The target is the cryptic POLO box 1 (CPB1) domain of human serine/threonine-protein kinase PLK4.

Target sequence: TLRSITSPLVAHRLKPIRQKTKKAVVSILDSEEVCVELVKEYASQEYVKEVLQISSDGNTITIYYPNGGRGFPLADRPPSPTDNISRYSFDNLPEKYWRKYQYASRFVQLVRSK

Starting antibody Fv, with heavy and light chains each numbered sequentially: VH: QVQLVQSGAEVKKPGASVKVSCKASGYTFTDYYMHWVRQAPGQGLEWMGYINPYDGGASYHQNFKDRVTMTRDTSISTAYMELSRLRSDDTAVYYCARDYWYPFEGEYLDIWGQGTTVTVSS VL: DIVMSQSPSSLSASVGDRVTITCKSSQSIYDELYDKYLLAWYQQKPGKSPKLLIYWASTRESGVPDRFSGSGSGTDFTLTISSLQPEDFATYYCQQYYYGYTFGQGTKLEIK

Co-folded model of the target and the binder:
Amino acid sequence: TLRSITSPLVAHRLKPIRQKTKKAVVSILDSEEVCVELVKEYASQEYVKEVLQISSDGNTITIYYPNGGRGFPLADRPPSPTDNISRYSFDNLPEKYWRKYQYASRFVQLVRSK
Amino acid sequence: QVQLVQSGAEVKKPGASVKVSCKASGYTFTDYYMHWVRQAPGQGLEWMGYINPYDGGASYHQNFKDRVTMTRDTSISTAYMELSRLRSDDTAVYYCARDYWYPFEGEYLDIWGQGTTVTVSS
Amino acid sequence: DIVMSQSPSSLSASVGDRVTITCKSSQSIYDELYDKYLLAWYQQKPGKSPKLLIYWASTRESGVPDRFSGSGSGTDFTLTISSLQPEDFATYYCQQYYYGYTFGQGTKLEIK
């Protein structure tokens, strides 16, 4: 199977960075945590609908849906966590989040190589 | 220019092992995953697995998990695929292929090695 | 594994023909992050390694002639060659890279 992410990402000692795509923001925070924010557009405004936050050692993944699921306006940093969070270990991350984790892992590796 | 150059053809007996090399040039070897794909005579392409050259982590298709080992030597920008306990149906051309990835541009197998023919016969 | 089913297995065509090859995935290969279907098409000539033609279902790789186009939605994808050239006679493979990496069985395109 594709439990092909063979080790957790490591984001220690990387400079903070925030990069926007059409559908997401990927960032490394001052805390050395890595965030993937899923962005949706309503009436020409962009909202963060889902945040996947990965600990600096890659082993703890926190997922939340800002503003009770209504979304939070896109800003220069991820929205604060909400009441309804899900938390997983690397080894138990549900398959539906694996591609987002892999993206974060490859992003961190690219940032570290520079 | 980006290039993957593989080791030469091998002839093996059943039960032996083969180790195929793939030397990368023209790009930063550790920035991109390396895949291995094989093709038996007259057949289609079969994905075997990949390695992240940065940390050496590898993932294998279940059909090969017990017999394949993927490694690399970053000092010479070379990836390796070793297949053990060879059988006649392992006769194939073995390819390495770079997993191109760049933020927001995608991921796909953009550069392939020339292939290494491995023949397993008694 | 996500199974990729190509059709036809082979076809014969003449220079100048419009050719369509189809590929079906056994489940969704849509990635929300990229907002794309993670499907690639490869061309392979006898004795040569595969060459990437299309990624993200519809994006041509650099240097690929514009007579090659890809499309698709849901689980159904097509590769179209709008005006077949002599150098296009080859075997074509689709590949998903959403979850695992699996290839279709190939479509051999032969000169009529």

The structures and binding effects described here, however plausible, are computed predictions and have not been measured.

The first trial changes D to R at heavy position 31 and D to K at light position 35, and predicted binding is essentially unchanged. Heavy R31 lies against target L110 and S113, giving up a hydrogen bond to S113. Light K35 still touches target K23, but the charge reversal removes their salt bridge. The starting design remains the current lead.

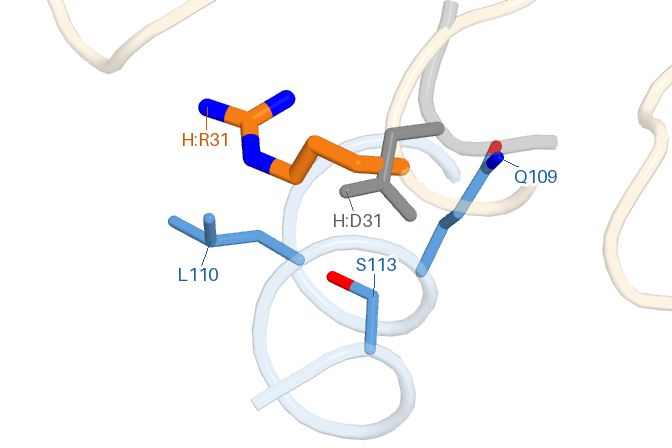
D to R at heavy position 31, with the old side chain gray, the new one orange, and target Q109, L110 and S113 blue. The close-ups each come from a single predicted structure, whose polar contacts are dashed; the description keeps to bonds found in a majority of the models.

Trial 2, Y to V at light position 34, is predicted to strengthen binding and becomes the current lead. The smaller valine in CDR-L1 packs against target Y103, as the tyrosine does, while light Y97 and Y98 lose their backbone hydrogen bonds to target R99. These contacts do not explain the gain.

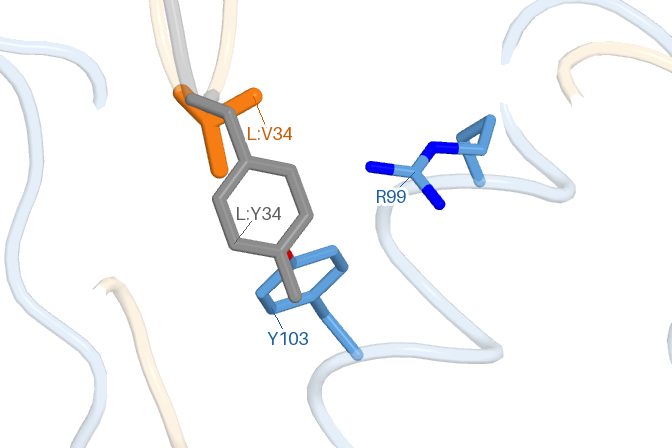
Y to V at light position 34, beside target R99 and Y103.

In trial 3, Y to E at light position 99 weakens predicted binding and is dropped. A CDR-L3 ring resting on target E95 gives way to a carboxylate near that same acid, which suggests charge repulsion in this pose.

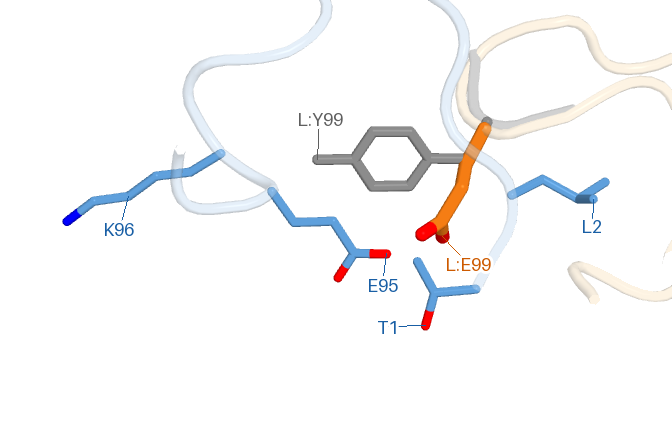
Y to E at light position 99, with target T1, L2, E95 and K96.

Trial 4 combines S to E at heavy position 59, P to F at heavy position 103, D to F at light position 31 and Y to W at light position 97. Together they are predicted to strengthen binding, and all are carried forward. The pose shifts. In CDR-H2, heavy E59 replaces serine's hydrogen bond to the target R3 backbone with packing along I5, T6 and S7 and hydrogen bonds to S7. Light F31 gives up a salt bridge to target R99 but spreads its ring across R99, K100 and Y103. Heavy F103 loses proline's packing on target F107 and L110 and only grazes Q19, while light W97, at a previously unengaged position, just reaches target R99. This trial alone cannot apportion the credit.

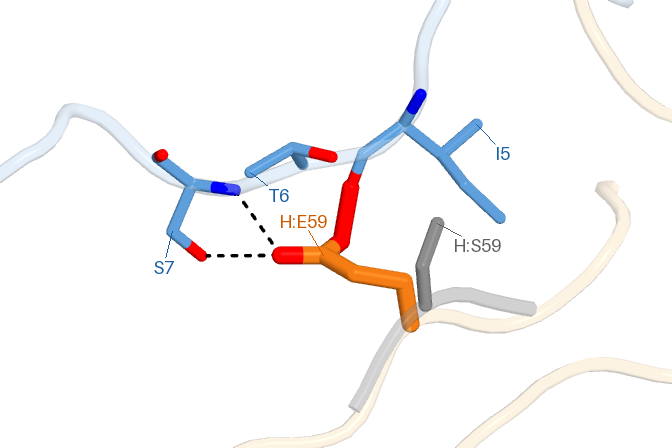
S to E at heavy position 59, near target I5, T6 and S7, with the old binder laid onto the new pose.

Trial 5 changes Y to G at light position 99, with little effect on predicted binding, and the current lead stands. Glycine forfeits the tyrosine's packing against target L2, R3, E95 and W98 and its hydrogen bond to the R3 backbone. These may contribute little, or new heavy-chain contacts with target L2 and Q109 may compensate.

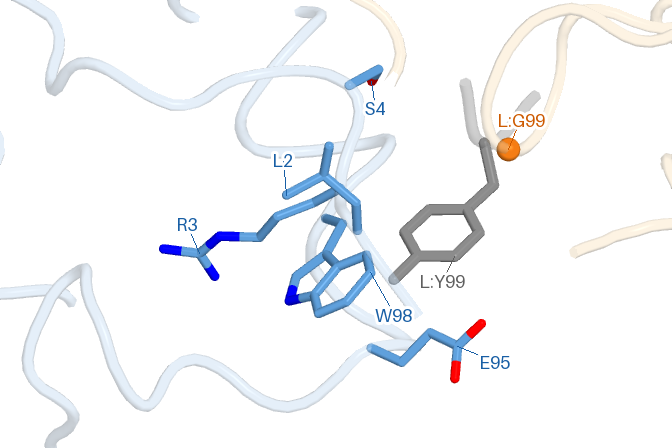
Y to G at light position 99, with target L2, R3, E95 and W98.

Trial 6 pairs F to L at heavy position 104 with V to Y at light position 34. Binding is predicted to strengthen, and both changes enter the current lead. In CDR-H3, leucine keeps phenylalanine's contacts with target T21 and F107 but releases Q19 and Y103. The restored light Y34 meets target Y103 just as valine does, and light D35 regains its salt bridge to target K23.

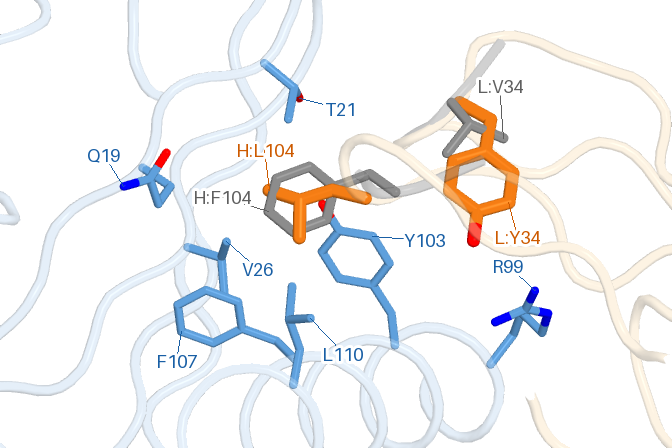
F to L at heavy position 104 and V to Y at light position 34, with target T21, Y103 and F107.

Reversing only the heavy change in trial 7, L to F at position 104, is predicted to weaken binding, so leucine stays. The ring reaches beyond target T21 and F107 to Q19, V26 and L110, but light L33 loses target A24 and light D35 loses its salt bridge. Leucine therefore helps in its own right, perhaps because the bulkier ring disturbs the seating of CDR-L1.

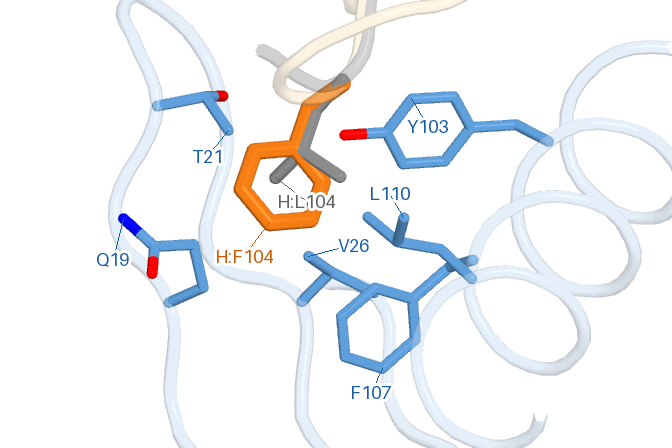
L to F at heavy position 104, among target Q19, T21, V26, F107 and L110.

Trial 8 changes N to H at heavy position 52 and, in the light chain, Q to Y at position 27, Y to L at position 34 and Y to Q at position 98. Predicted binding holds level, and none is kept. Heavy H52 preserves a hydrogen bond to target Q109, light L34 still meets target Y103, and light position 27 stays peripheral. Light Q98 remains against target R99 without the earlier backbone hydrogen bond.

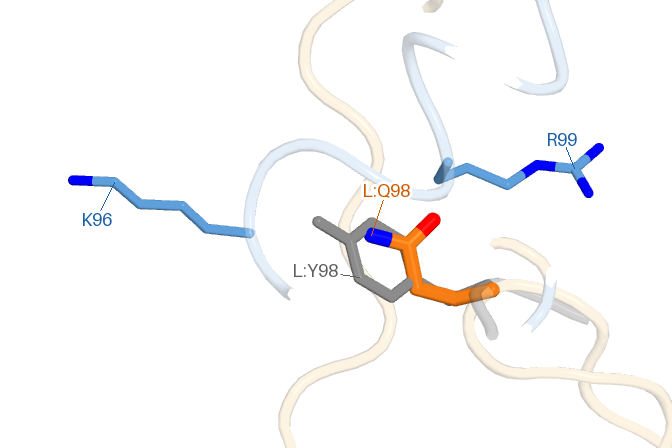
Y to Q at light position 98, beside target K96 and R99.

Trial 9, F to Y at light position 31, is predicted to weaken binding greatly and is discarded. Phenylalanine packs against target R99, K100 and Y103, whereas the tyrosine variant cannot be placed reliably. The added hydroxyl may be hard to accommodate in a snug site, although there are no dependable new contacts to confirm this.

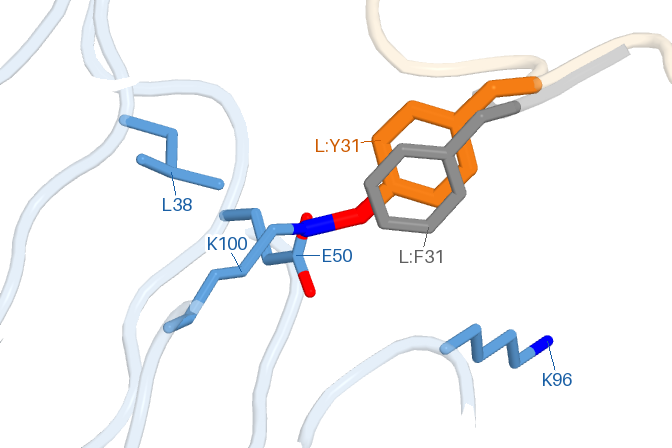
F to Y at light position 31, with target L38, E50, K96 and K100 and the old binder laid onto the new pose.

Trial 10 again changes Y to E at light position 99. This time it is predicted to strengthen binding slightly, and it joins the current lead. Tyrosine's packing on target E95 and W98 is exchanged for hydrogen bonds to the backbone and side chain of target S4. The pose shift since trial 3 plausibly lets the carboxylate find donors instead of facing another acid.

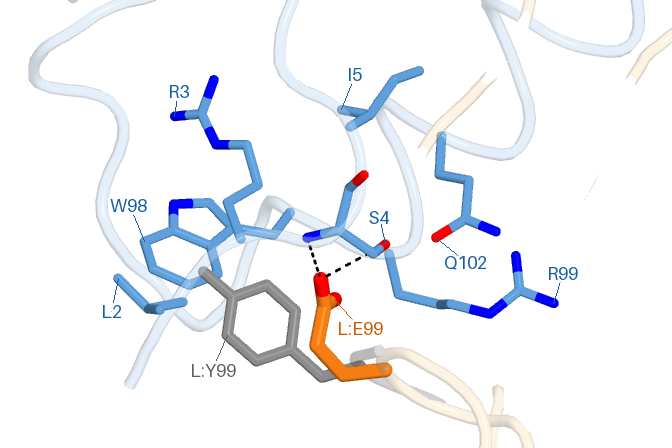
Y to E at light position 99, with target R3, S4, I5 and W98.

In trial 11, L to K at heavy position 104 with E to Y at light position 99 weakens predicted binding, and neither is retained. Heavy K104 keeps target Q19 and T21 but loses F107 and a backbone hydrogen bond to Y103. Light Y99 leaves target S4 for L2, E95, W98 and the R3 backbone. A charge may suit the nonpolar surface at target F107 poorly, but the light reversion may also contribute.

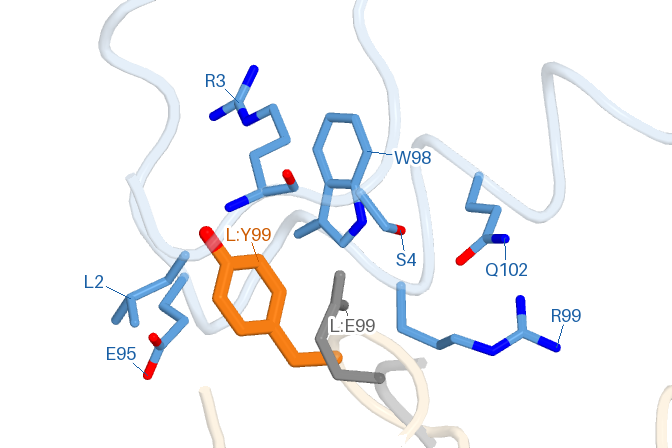
E to Y at light position 99, with target L2, R3, S4, E95 and W98.

Trial 12, W to Q at heavy position 101, leaves predicted binding about the same, and the current lead keeps tryptophan. Its ring covers target R106 and L110, while glutamine scarcely reaches R106. That packing appears dispensable, or is offset by gains such as heavy L104 meeting target V26.

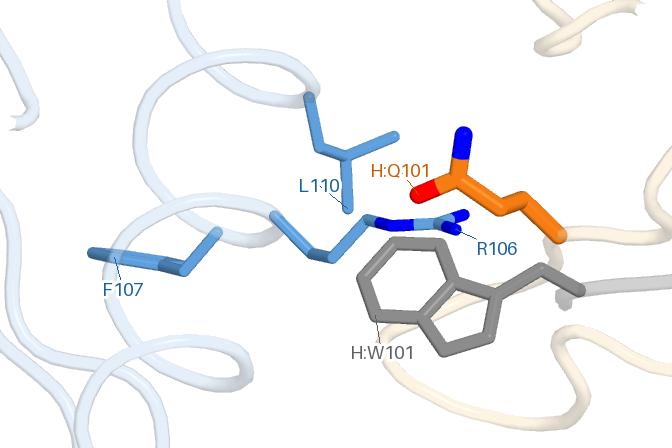
W to Q at heavy position 101, beside target R106, F107 and L110.

Changing E to S at heavy position 59 in trial 13 is predicted to weaken binding, so glutamate remains. It packs against target I5 and hydrogen bonds to the backbone and side chain of T6, whereas serine only brushes S4. This isolates one change from trial 4 and suggests that a longer polar side chain is needed to reach the target's N-terminal loop.

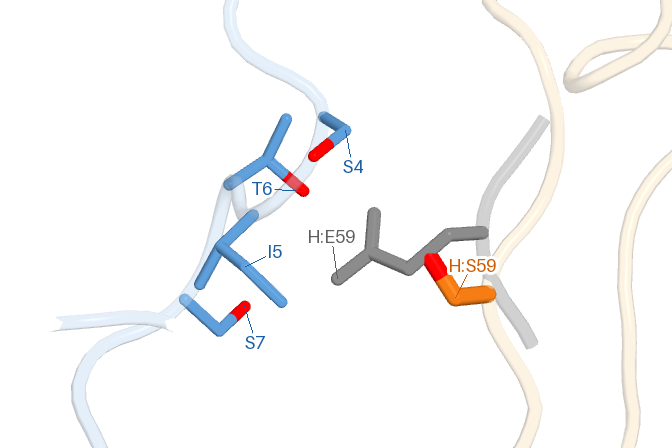
E to S at heavy position 59, along target S4, I5, T6 and S7.

Trial 14 combines E to L at heavy position 59, L to I at heavy position 104, F to T at light position 31 and L to M at light position 33. Predicted binding weakens sharply, and the set is dropped. No trustworthy pose emerges. Every replaced residue is well engaged in the current lead, including light L33 against target A24, V36, L38, K100 and Y103, so no single change can be blamed.

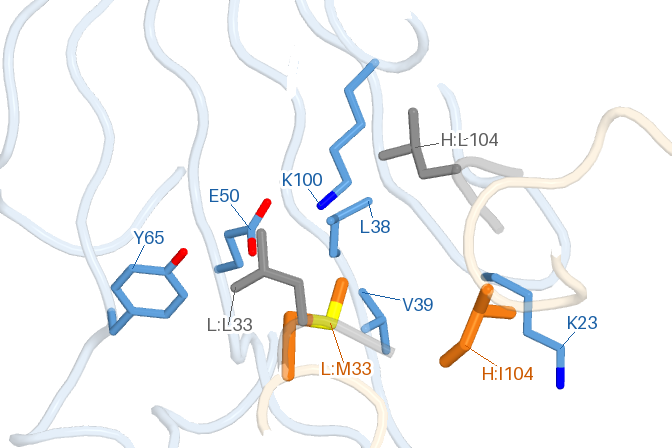
L to M at light position 33 and L to I at heavy position 104, with target K23, L38, E50 and K100 and the old binder laid onto the new pose.

Trial 15, Y to N at heavy position 54, makes no appreciable difference to predicted binding and is not adopted. Tyrosine rests on target S113 and the shorter asparagine hardly meets it, suggesting that this contact matters little.

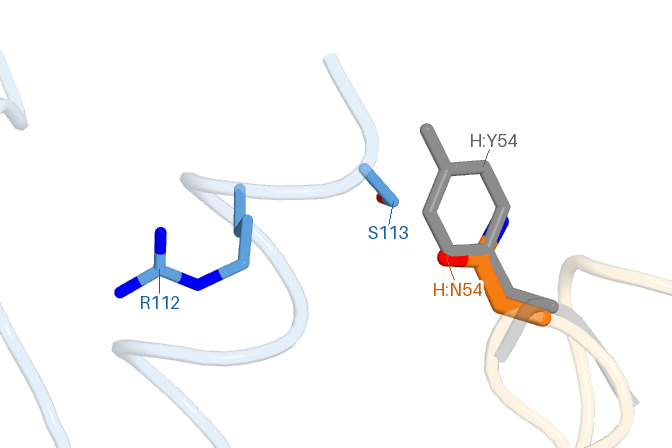
Y to N at heavy position 54, beside target R112 and S113.

Trial 16 joins Y to N at heavy position 54 with D to Y at heavy position 99, F to D at light position 31 and W to D at light position 97. The combination is predicted to weaken binding greatly, and the current lead stands. The variant's placement is too uncertain to assign contacts. Losing the heavy D99 salt bridge to target R106 or the light F31 ring could be responsible, as the other replaced residues make only modest contact, but the effects are not separated.

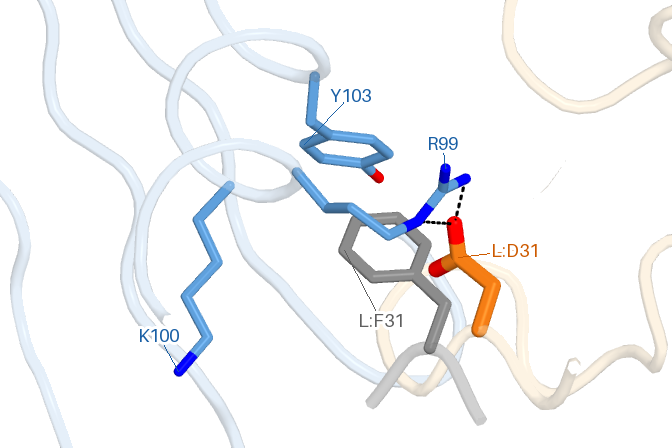
F to D at light position 31, with target R99, K100 and Y103.

The best design overall comes from trial 10. It has a confidently modelled interface and is predicted to bind far more strongly than the start, from which it differs by heavy E59, F103 and L104 and light F31, W97 and E99.

Final sequence: VH: QVQLVQSGAEVKKPGASVKVSCKASGYTFTDYYMHWVRQAPGQGLEWMGYINPYDGGAEYHQNFKDRVTMTRDTSISTAYMELSRLRSDDTAVYYCARDYWYFLEGEYLDIWGQGTTVTVSS VL: DIVMSQSPSSLSASVGDRVTITCKSSQSIYFELYDKYLLAWYQQKPGKSPKLLIYWASTRESGVPDRFSGSGSGTDFTLTISSLQPEDFATYYCQQWYEGYTFGQGTKLEIK

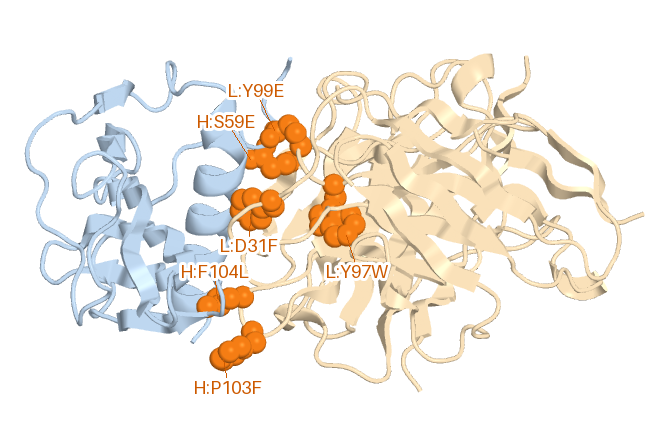
The final complex, with the target pale blue, the binder pale orange and side chains that differ from the start as orange spheres.

Against this target, the predictions favor nonpolar packing around target Y103 and F107 combined with hydrogen bonding to the N-terminal loop. The clearest preferences are phenylalanine at light position 31, across target R99, K100 and Y103; leucine at heavy position 104, against target T21 and F107; and glutamate at heavy position 59, reaching target I5 and T6. Glutamate at light position 99 is slightly favored when it reaches target S4, but disfavored when it sits beside target E95.

The modelled interface also rests on nonpolar packing by light L33 and on acids paired with the target's basic residues: heavy D99 with target R106, heavy E107 with target R99 and R106, and light E32 with target K100. None of these is tested alone. Heavy positions 54 and 101 tolerate smaller polar side chains. The predictions argue against tyrosine at light position 31, serine at heavy position 59, phenylalanine and possibly lysine at heavy position 104, and replacing several well-engaged residues at once.